Student: How does the starting nanobody sit on its target, the flagellar transcriptional activator FlhC from Chromatiaceae?

Target sequence: MPDPHLARHDAETLALALLRHGARVGVVHWATGLKSTVLAGWYRQLHGRAPPRGPLPDSAGSMIRTRTEHAAASLFGVVYAEHRRDGALGRMIDPQGLVRAYELYLALIDGPHAGVLGINQAWIVARDLRAGLAAIAWCPSCEAPYIAMRDAILIGCPLCALYARAGGRVSPRRAGHSDATSR

Starting nanobody: QVQLVESGGGLVQAGDSLRLSCAASGRPFSLFIMGWFRQALGKEREFVAVIGRGDSGTYYTDSVKGRFTISRDNAKNTVYLQMNSLKPEDTAVYYCARHKYLELIDAENDENYYYWGQGTQVTVSS

Predicted starting complex, target first:
Amino acid sequence: MPDPHLARHDAETLALALLRHGARVGVVHWATGLKSTVLAGWYRQLHGRAPPRGPLPDSAGSMIRTRTEHAAASLFGVVYAEHRRDGALGRMIDPQGLVRAYELYLALIDGPHAGVLGINQAWIVARDLRAGLAAIAWCPSCEAPYIAMRDAILIGCPLCALYARAGGRVSPRRAGHSDATSR
Amino acid sequence: QVQLVESGGGLVQAGDSLRLSCAASGRPFSLFIMGWFRQALGKEREFVAVIGRGDSGTYYTDSVKGRFTISRDNAKNTVYLQMNSLKPEDTAVYYCARHKYLELIDAENDENYYYWGQGTQVTVSS
Repeated sequence: MPDPHLARHDAETLALALLRHGARVGVVHWATGLKSTVLAGWYRQLHGRAPPRGPLPDSAGSMIRTRTEHAAASLFGVVYAEHRRDGALGRMIDPQGLVRAYELYLALIDGPHAGVLGINQAWIVARDLRAGLAAIAWCPSCEAPYIAMRDAILIGCPLCALYARAGGRVSPRRAGHSDATSR
Repeated sequence: QVQLVESGGGLVQAGDSLRLSCAASGRPFSLFIMGWFRQALGKEREFVAVIGRGDSGTYYTDSVKGRFTISRDNAKNTVYLQMNSLKPEDTAVYYCARHKYLELIDAENDENYYYWGQGTQVTVSS
């Protein structure tokens, strides 16, 4: 049985790490069990403003609208998949793994793309990977891993898509594109 | 480009054993989930076995459980299918393939696999 003192300390440490990254109070409450009023107070102390309100996106597929966002989510998703422990329990996101993966993701992405994926968006990616609404696929052309998402606007490898856009010479595939899944 | 080459097939009698090999070229094999399928004459390709990345386990179709063992040698980029107590019903061309995803998804659905080999014939006479 976990020591209640150590469990509370671990929950508070995790909560502060998530809040420092700007996680919504609802996400932190879900991850830690700590009261939302306490978390909102800590958010204000850390950021000097009230925590943001409003709903989070329903899914990774609906949230990700650009190839740059898709690439960022894919990098985070791969890092999270390698560092999470939620597979052992089968039912819950690993919030410690989420924070470790997000911090590693930030260190890797350095430079102008650092703000593309926030912690709340990373949480949605982790949630959808856990729920099977997203999966990490290997690109058959470049072999890069990327996040494949159910109901996604963007289909296929984002790295290949970004390379084609940067080169400007690859024929747009939009004519027969991602719409094949609609009915 | 990834290439998969199956070997080790042949003609054997019921009750015999065979070991199939699937050699992969390219990137480190340990990163990928690998599967075996088979196709008997006049039938659709069917799932046989799959092995996870690293140490994440194995899964078998019911008709081969206890008789077949999938394994891997990551240093050699090779997957094996040890087939014991062979039956005439095991007669088929055996294919290996690479799973599309980092995690196992719907193991028996051949649409979730890439890079099929040419196959190796296994014939089990009674």

Tutor: Mostly through CDR3. Numbering sequentially along each chain, binder Lys100 and Leu102 pair backbone to backbone with target strand residues Trp138 and Ile136. Binder Tyr101 lies against target Ala135 and Ala137, Phe32 against Trp138, and Tyr114 and Tyr115 against Pro140. Salt bridges join binder Arg27 and Arg98 to target Glu143, and binder Glu103 to target Arg84. All structures and binding changes here are computed, and none is confirmed by measurement.

Student: What do G54R, G57S and Y114R do together?

Tutor: Predicted affinity falls sharply. Neither binder glycine has a steady contact, whereas Tyr114 rests on target Pro140. The variant has no reliable pose, so the cause is unclear.

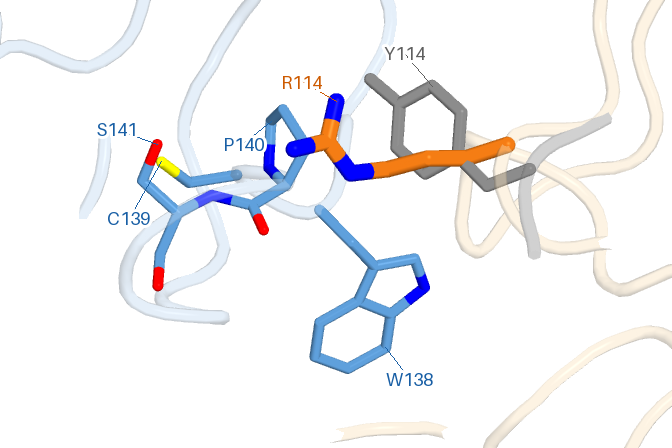
Y114R overlaid on the starting pose near target Trp138 and Pro140, with the old side chain gray, the new orange and target residues blue. Dashes in these pictures mark polar contacts in a single prediction; the text goes by what most predictions agree on, which may be fewer bonds.

Student: What about H99D, I105L and E108D?

Tutor: They are expected to hurt badly. Binder His99 only grazes target Trp138, Ile105 grazes Ala135, and Glu108 has no steady partner. The variant cannot be placed confidently, and those sparse contacts don't explain why.

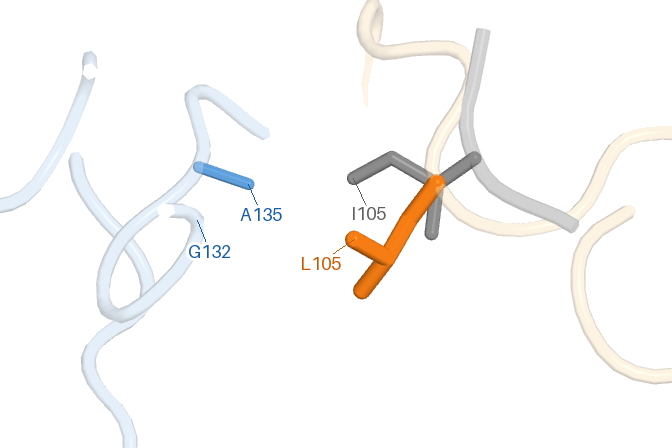
I105L overlaid on the starting pose beside target Gly132 and Ala135.

Student: And F32R, G54Y, E103Y and A107P?

Tutor: Predicted binding is weaker. The pose shifts, and binder Arg32 stays on target Trp138 while bridging to Glu143, which binder Arg27 loses. Binder Tyr103 trades the Arg84 salt bridge for packing and a hydrogen bond at target Ala81, possibly a poor exchange. Binder Tyr54 and Pro107 find no lasting partner.

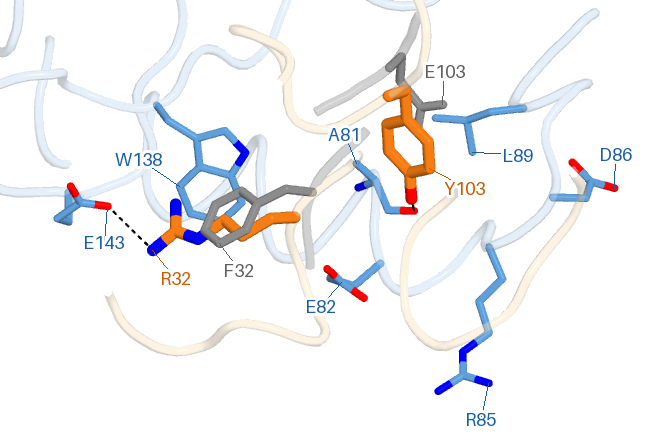
E103Y and F32R with target Ala81, Trp138 and Glu143.

Student: How do R53S, Y101V and Y114H fare?

Tutor: The predicted effect is strongly negative, with no dependable pose. Binder Arg53 hardly meets target Glu82, but the tyrosines cover Ala135, Ala137 and Pro140. Smaller side chains may cover them poorly.

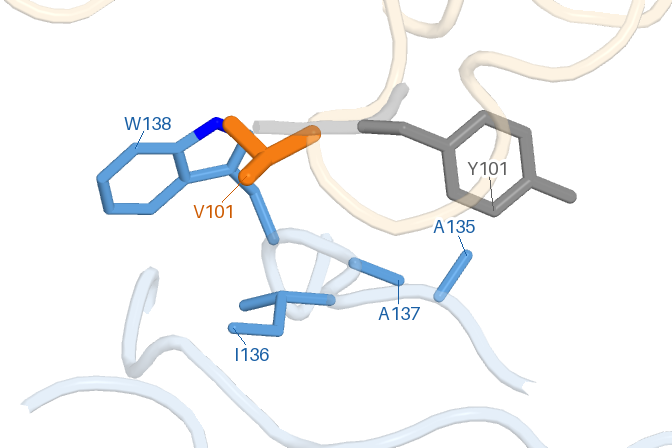
Y101V overlaid on the starting pose along target Ala135 to Trp138.

Student: What does G54R do alone?

Tutor: Predicted affinity is about unchanged. Binder Arg54 gains a salt bridge to target Glu82 while Arg27 loses its bridge to Glu143, so the two may cancel. The starting design remains the incumbent, the best so far.

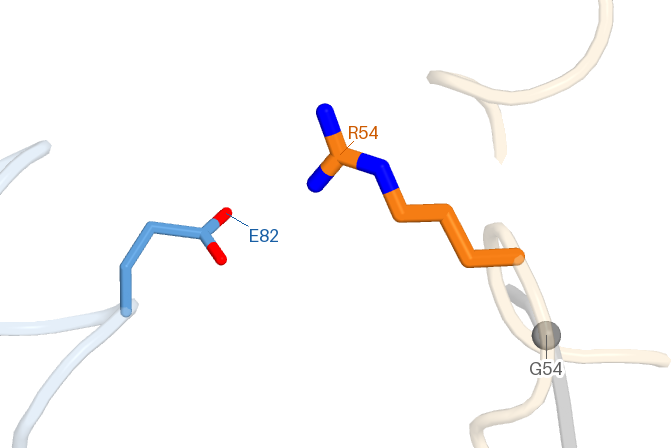
G54R beside target Glu82.

Student: And G54R with P28N and L102M?

Tutor: This variant is predicted to bind more tightly and becomes the incumbent. Binder Met102 keeps leucine's contacts with target Ile136 and Trp138 and also reaches Val78. Binder Asn28 has no steady contact, Arg54 merely brushes Glu82, and Arg27 leaves Glu143. Flexible methionine may fit this hydrophobic patch better, though its contribution isn't isolated.

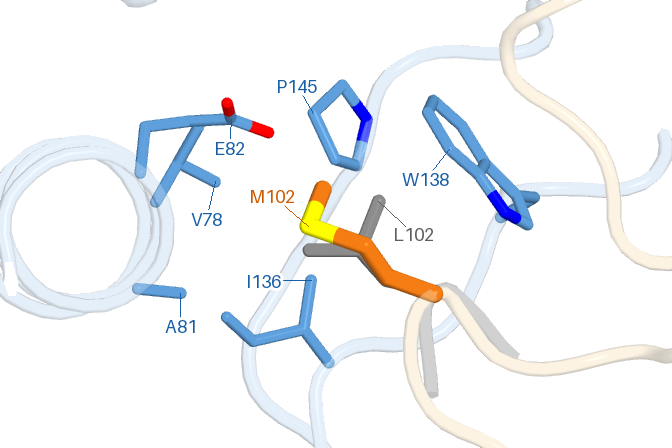
L102M among target Val78, Ile136 and Trp138.

Student: What happens with F32L, K100L, Y101V and Y114T?

Tutor: Predicted binding is far weaker, and no convincing pose emerges. All these binder positions touch the target stretch from Ala135 to Pro140, and replacing aromatic rings with smaller groups may strip away packing there.

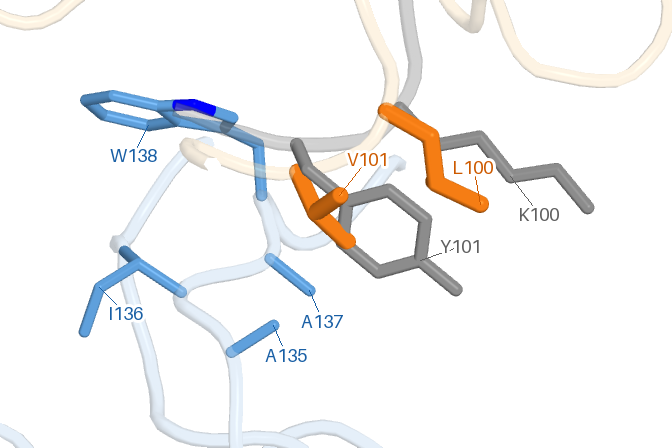
Y101V and K100L near target Ala135 to Trp138.

Student: What about R53Y alone?

Tutor: It is expected to hurt. In the incumbent, binder Arg53 forms a salt bridge with target Glu82. Tyrosine instead hydrogen-bonds to the backbone of Ala81 as the pose shifts, apparently too little compensation here.

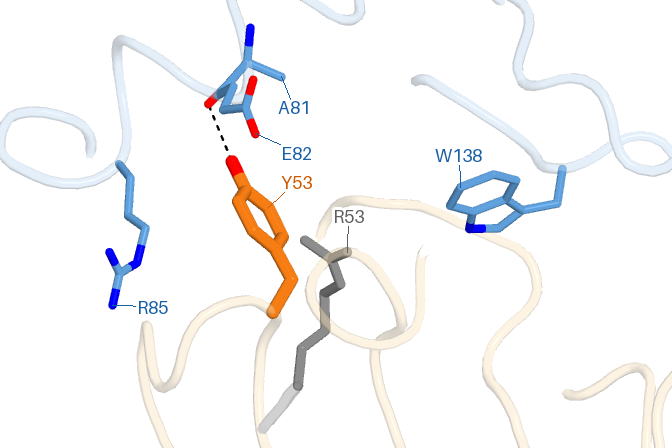
R53Y near target Ala81 and Glu82.

Student: And K100L alone?

Tutor: Predicted affinity drops steeply. Binder Leu100 keeps the backbone hydrogen bond to target Trp138, so the contacts don't explain it. Lysine's charge or flexibility may matter.

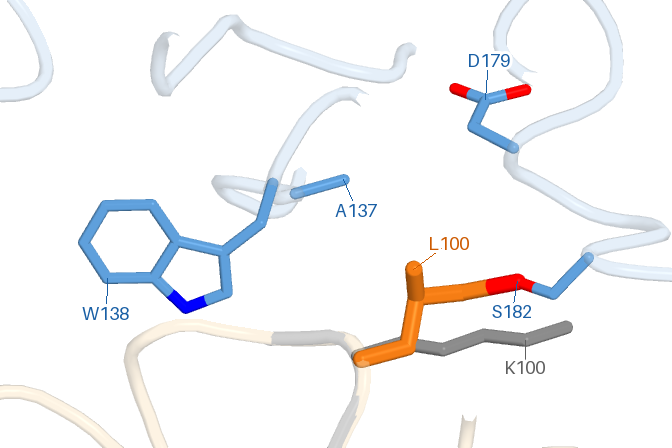
K100L near target Ala137 and Trp138, with the old binder overlaid on the new pose.

Student: How do N28F, F32Y and M102F compare?

Tutor: The variant is predicted to bind more weakly. Yet binder Phe28 and Arg98 gain packing on target Trp138, Tyr32 retains it, Phe102 adds Ala81 and Glu82, and Glu103 meets Ala81. The pose shifts, perhaps to accommodate the bulk. More contact need not mean a better fit.

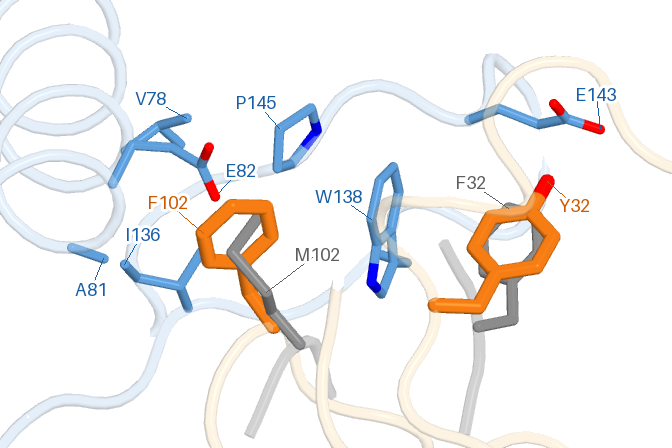
M102F and F32Y around target Val78, Ala81, Ile136 and Trp138.

Student: What of F32H, R53Y, R54H and Y114R?

Tutor: The predicted effect is positive, making this the incumbent. In a shifted pose, binder Tyr53 gives up the Glu82 salt bridge to hydrogen-bond with target Arg84 and lie against Ala88. Binder His32, His54 and Arg114 keep their predecessors' contacts. Binder Asn28 gains target Trp138, Leu31 gains Glu82 and Tyr101 gains Ile136, while Tyr115 loses its hydrogen bond to Pro140. Since R53Y alone is expected to hurt, the benefit seems to depend on the accompanying changes.

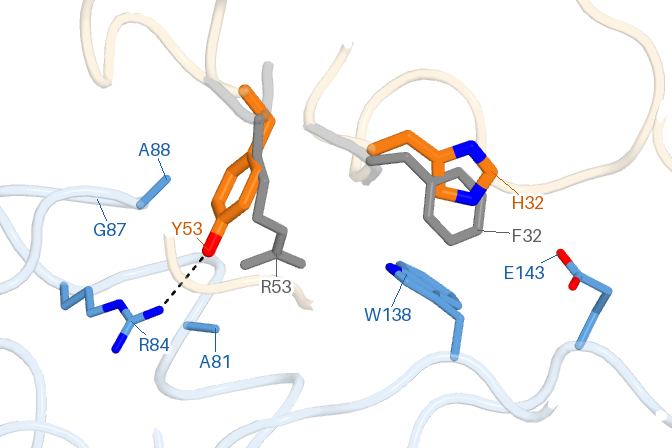
R53Y and F32H near target Arg84, Ala88 and Trp138, with the old binder overlaid on the new pose.

Student: What does N109D do?

Tutor: The predicted effect is roughly neutral, and the incumbent stays. Neither side chain at binder position 109 steadily touches the target, so the added charge probably has little to act on.

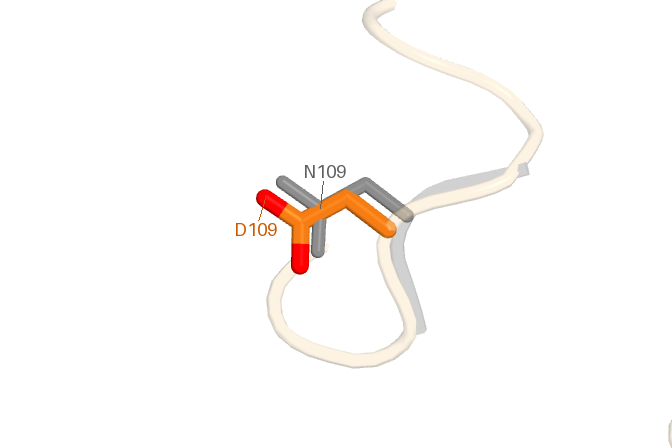
N109D, with no target residue close enough to draw.

Student: And E103Y alone?

Tutor: Predicted binding is much weaker, with no trustworthy pose. Binder Glu103 pairs with target Arg84, packs against Ala135 and Ile136, and hydrogen-bonds to the Ile136 backbone. A bulky, neutral ring cannot make that salt bridge, which may also explain the earlier variant containing this change.

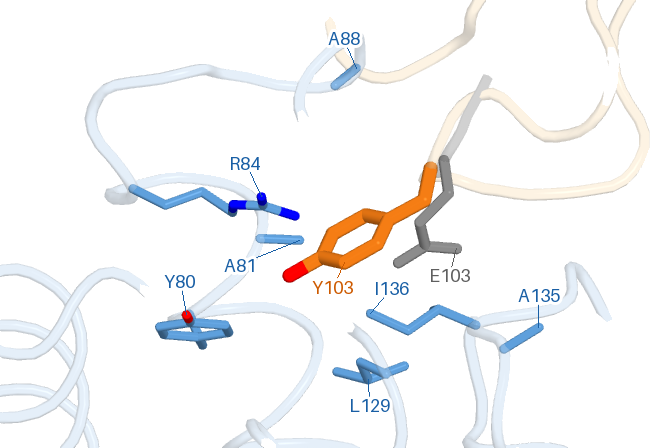
E103Y near target Arg84, Ala135 and Ile136.

Student: What about G57S alone?

Tutor: Predicted affinity rises, and this becomes the incumbent. Binder Ser57 touches target Leu89, where glycine has no steady contact, although binder Glu103 stops packing on Ile136. A small side chain seems to extend the interface along this target loop.

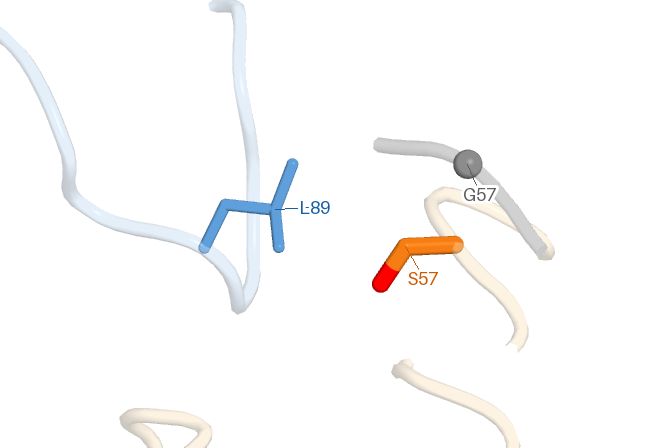
G57S beside target Leu89.

Student: And I33Y, R98M, Y101W and Y115N?

Tutor: They are expected to hurt greatly, and the pose becomes uncertain. Methionine cannot keep binder Arg98's salt bridge to target Glu143, which Tyr115 also hydrogen-bonds. Larger rings at binder positions 33 and 101 might crowd target Ala88 and the strand. No single change can be blamed.

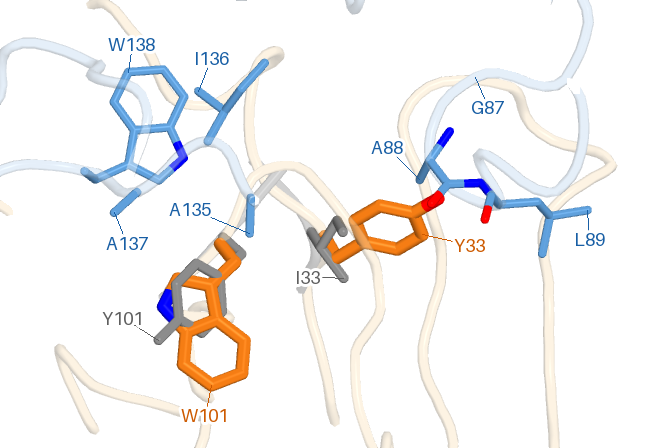
Y101W and I33Y overlaid on the incumbent's pose near target Ala88 and Ala135 to Trp138.

Student: Which design is best overall?

Tutor: The one carrying P28N, F32H, R53Y, G54H, G57S, L102M and Y114R. It is predicted to bind far more tightly than the start, with a confidently modelled interface.

Final nanobody: QVQLVESGGGLVQAGDSLRLSCAASGRNFSLHIMGWFRQALGKEREFVAVIGYHDSSTYYTDSVKGRFTISRDNAKNTVYLQMNSLKPEDTAVYYCARHKYMELIDAENDENYRYWGQGTQVTVSS

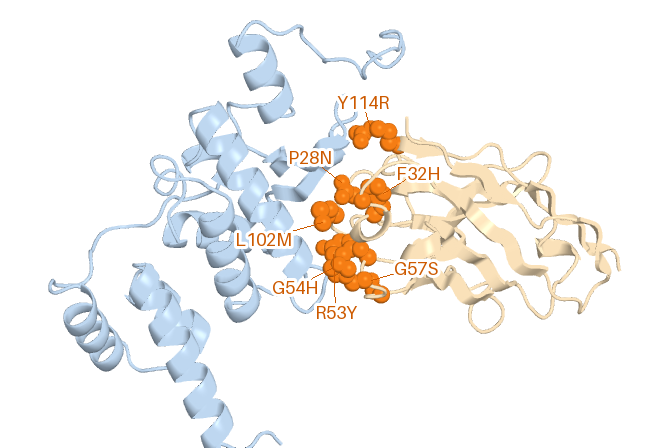
The final complex, with the target pale blue, the binder pale orange and side chains differing from the start as orange spheres.

Student: So what does this target want from a binder?

Tutor: The predictions favor a CDR3 paired with the target backbone at Ile136 and Trp138. On the binder, that goes with lysine at 100, tyrosine at 101 over the strand, and a flexible hydrophobe such as methionine at 102. They favor binder Glu103 facing target Arg84, and the best design keeps binder Arg98 facing target Glu143.

Around that core, binder His32 rests on target Trp138 and Arg114 on Pro140. Binder Tyr53, helpful only in combination if at all, and the small Ser57 cover the target loop from Arg84 to Leu89.

The clearest changes to avoid are K100L and E103Y. Resizing binder Tyr101 or crowding more aromatics around target Trp138 also looks unfavorable, though that evidence comes only from combined changes.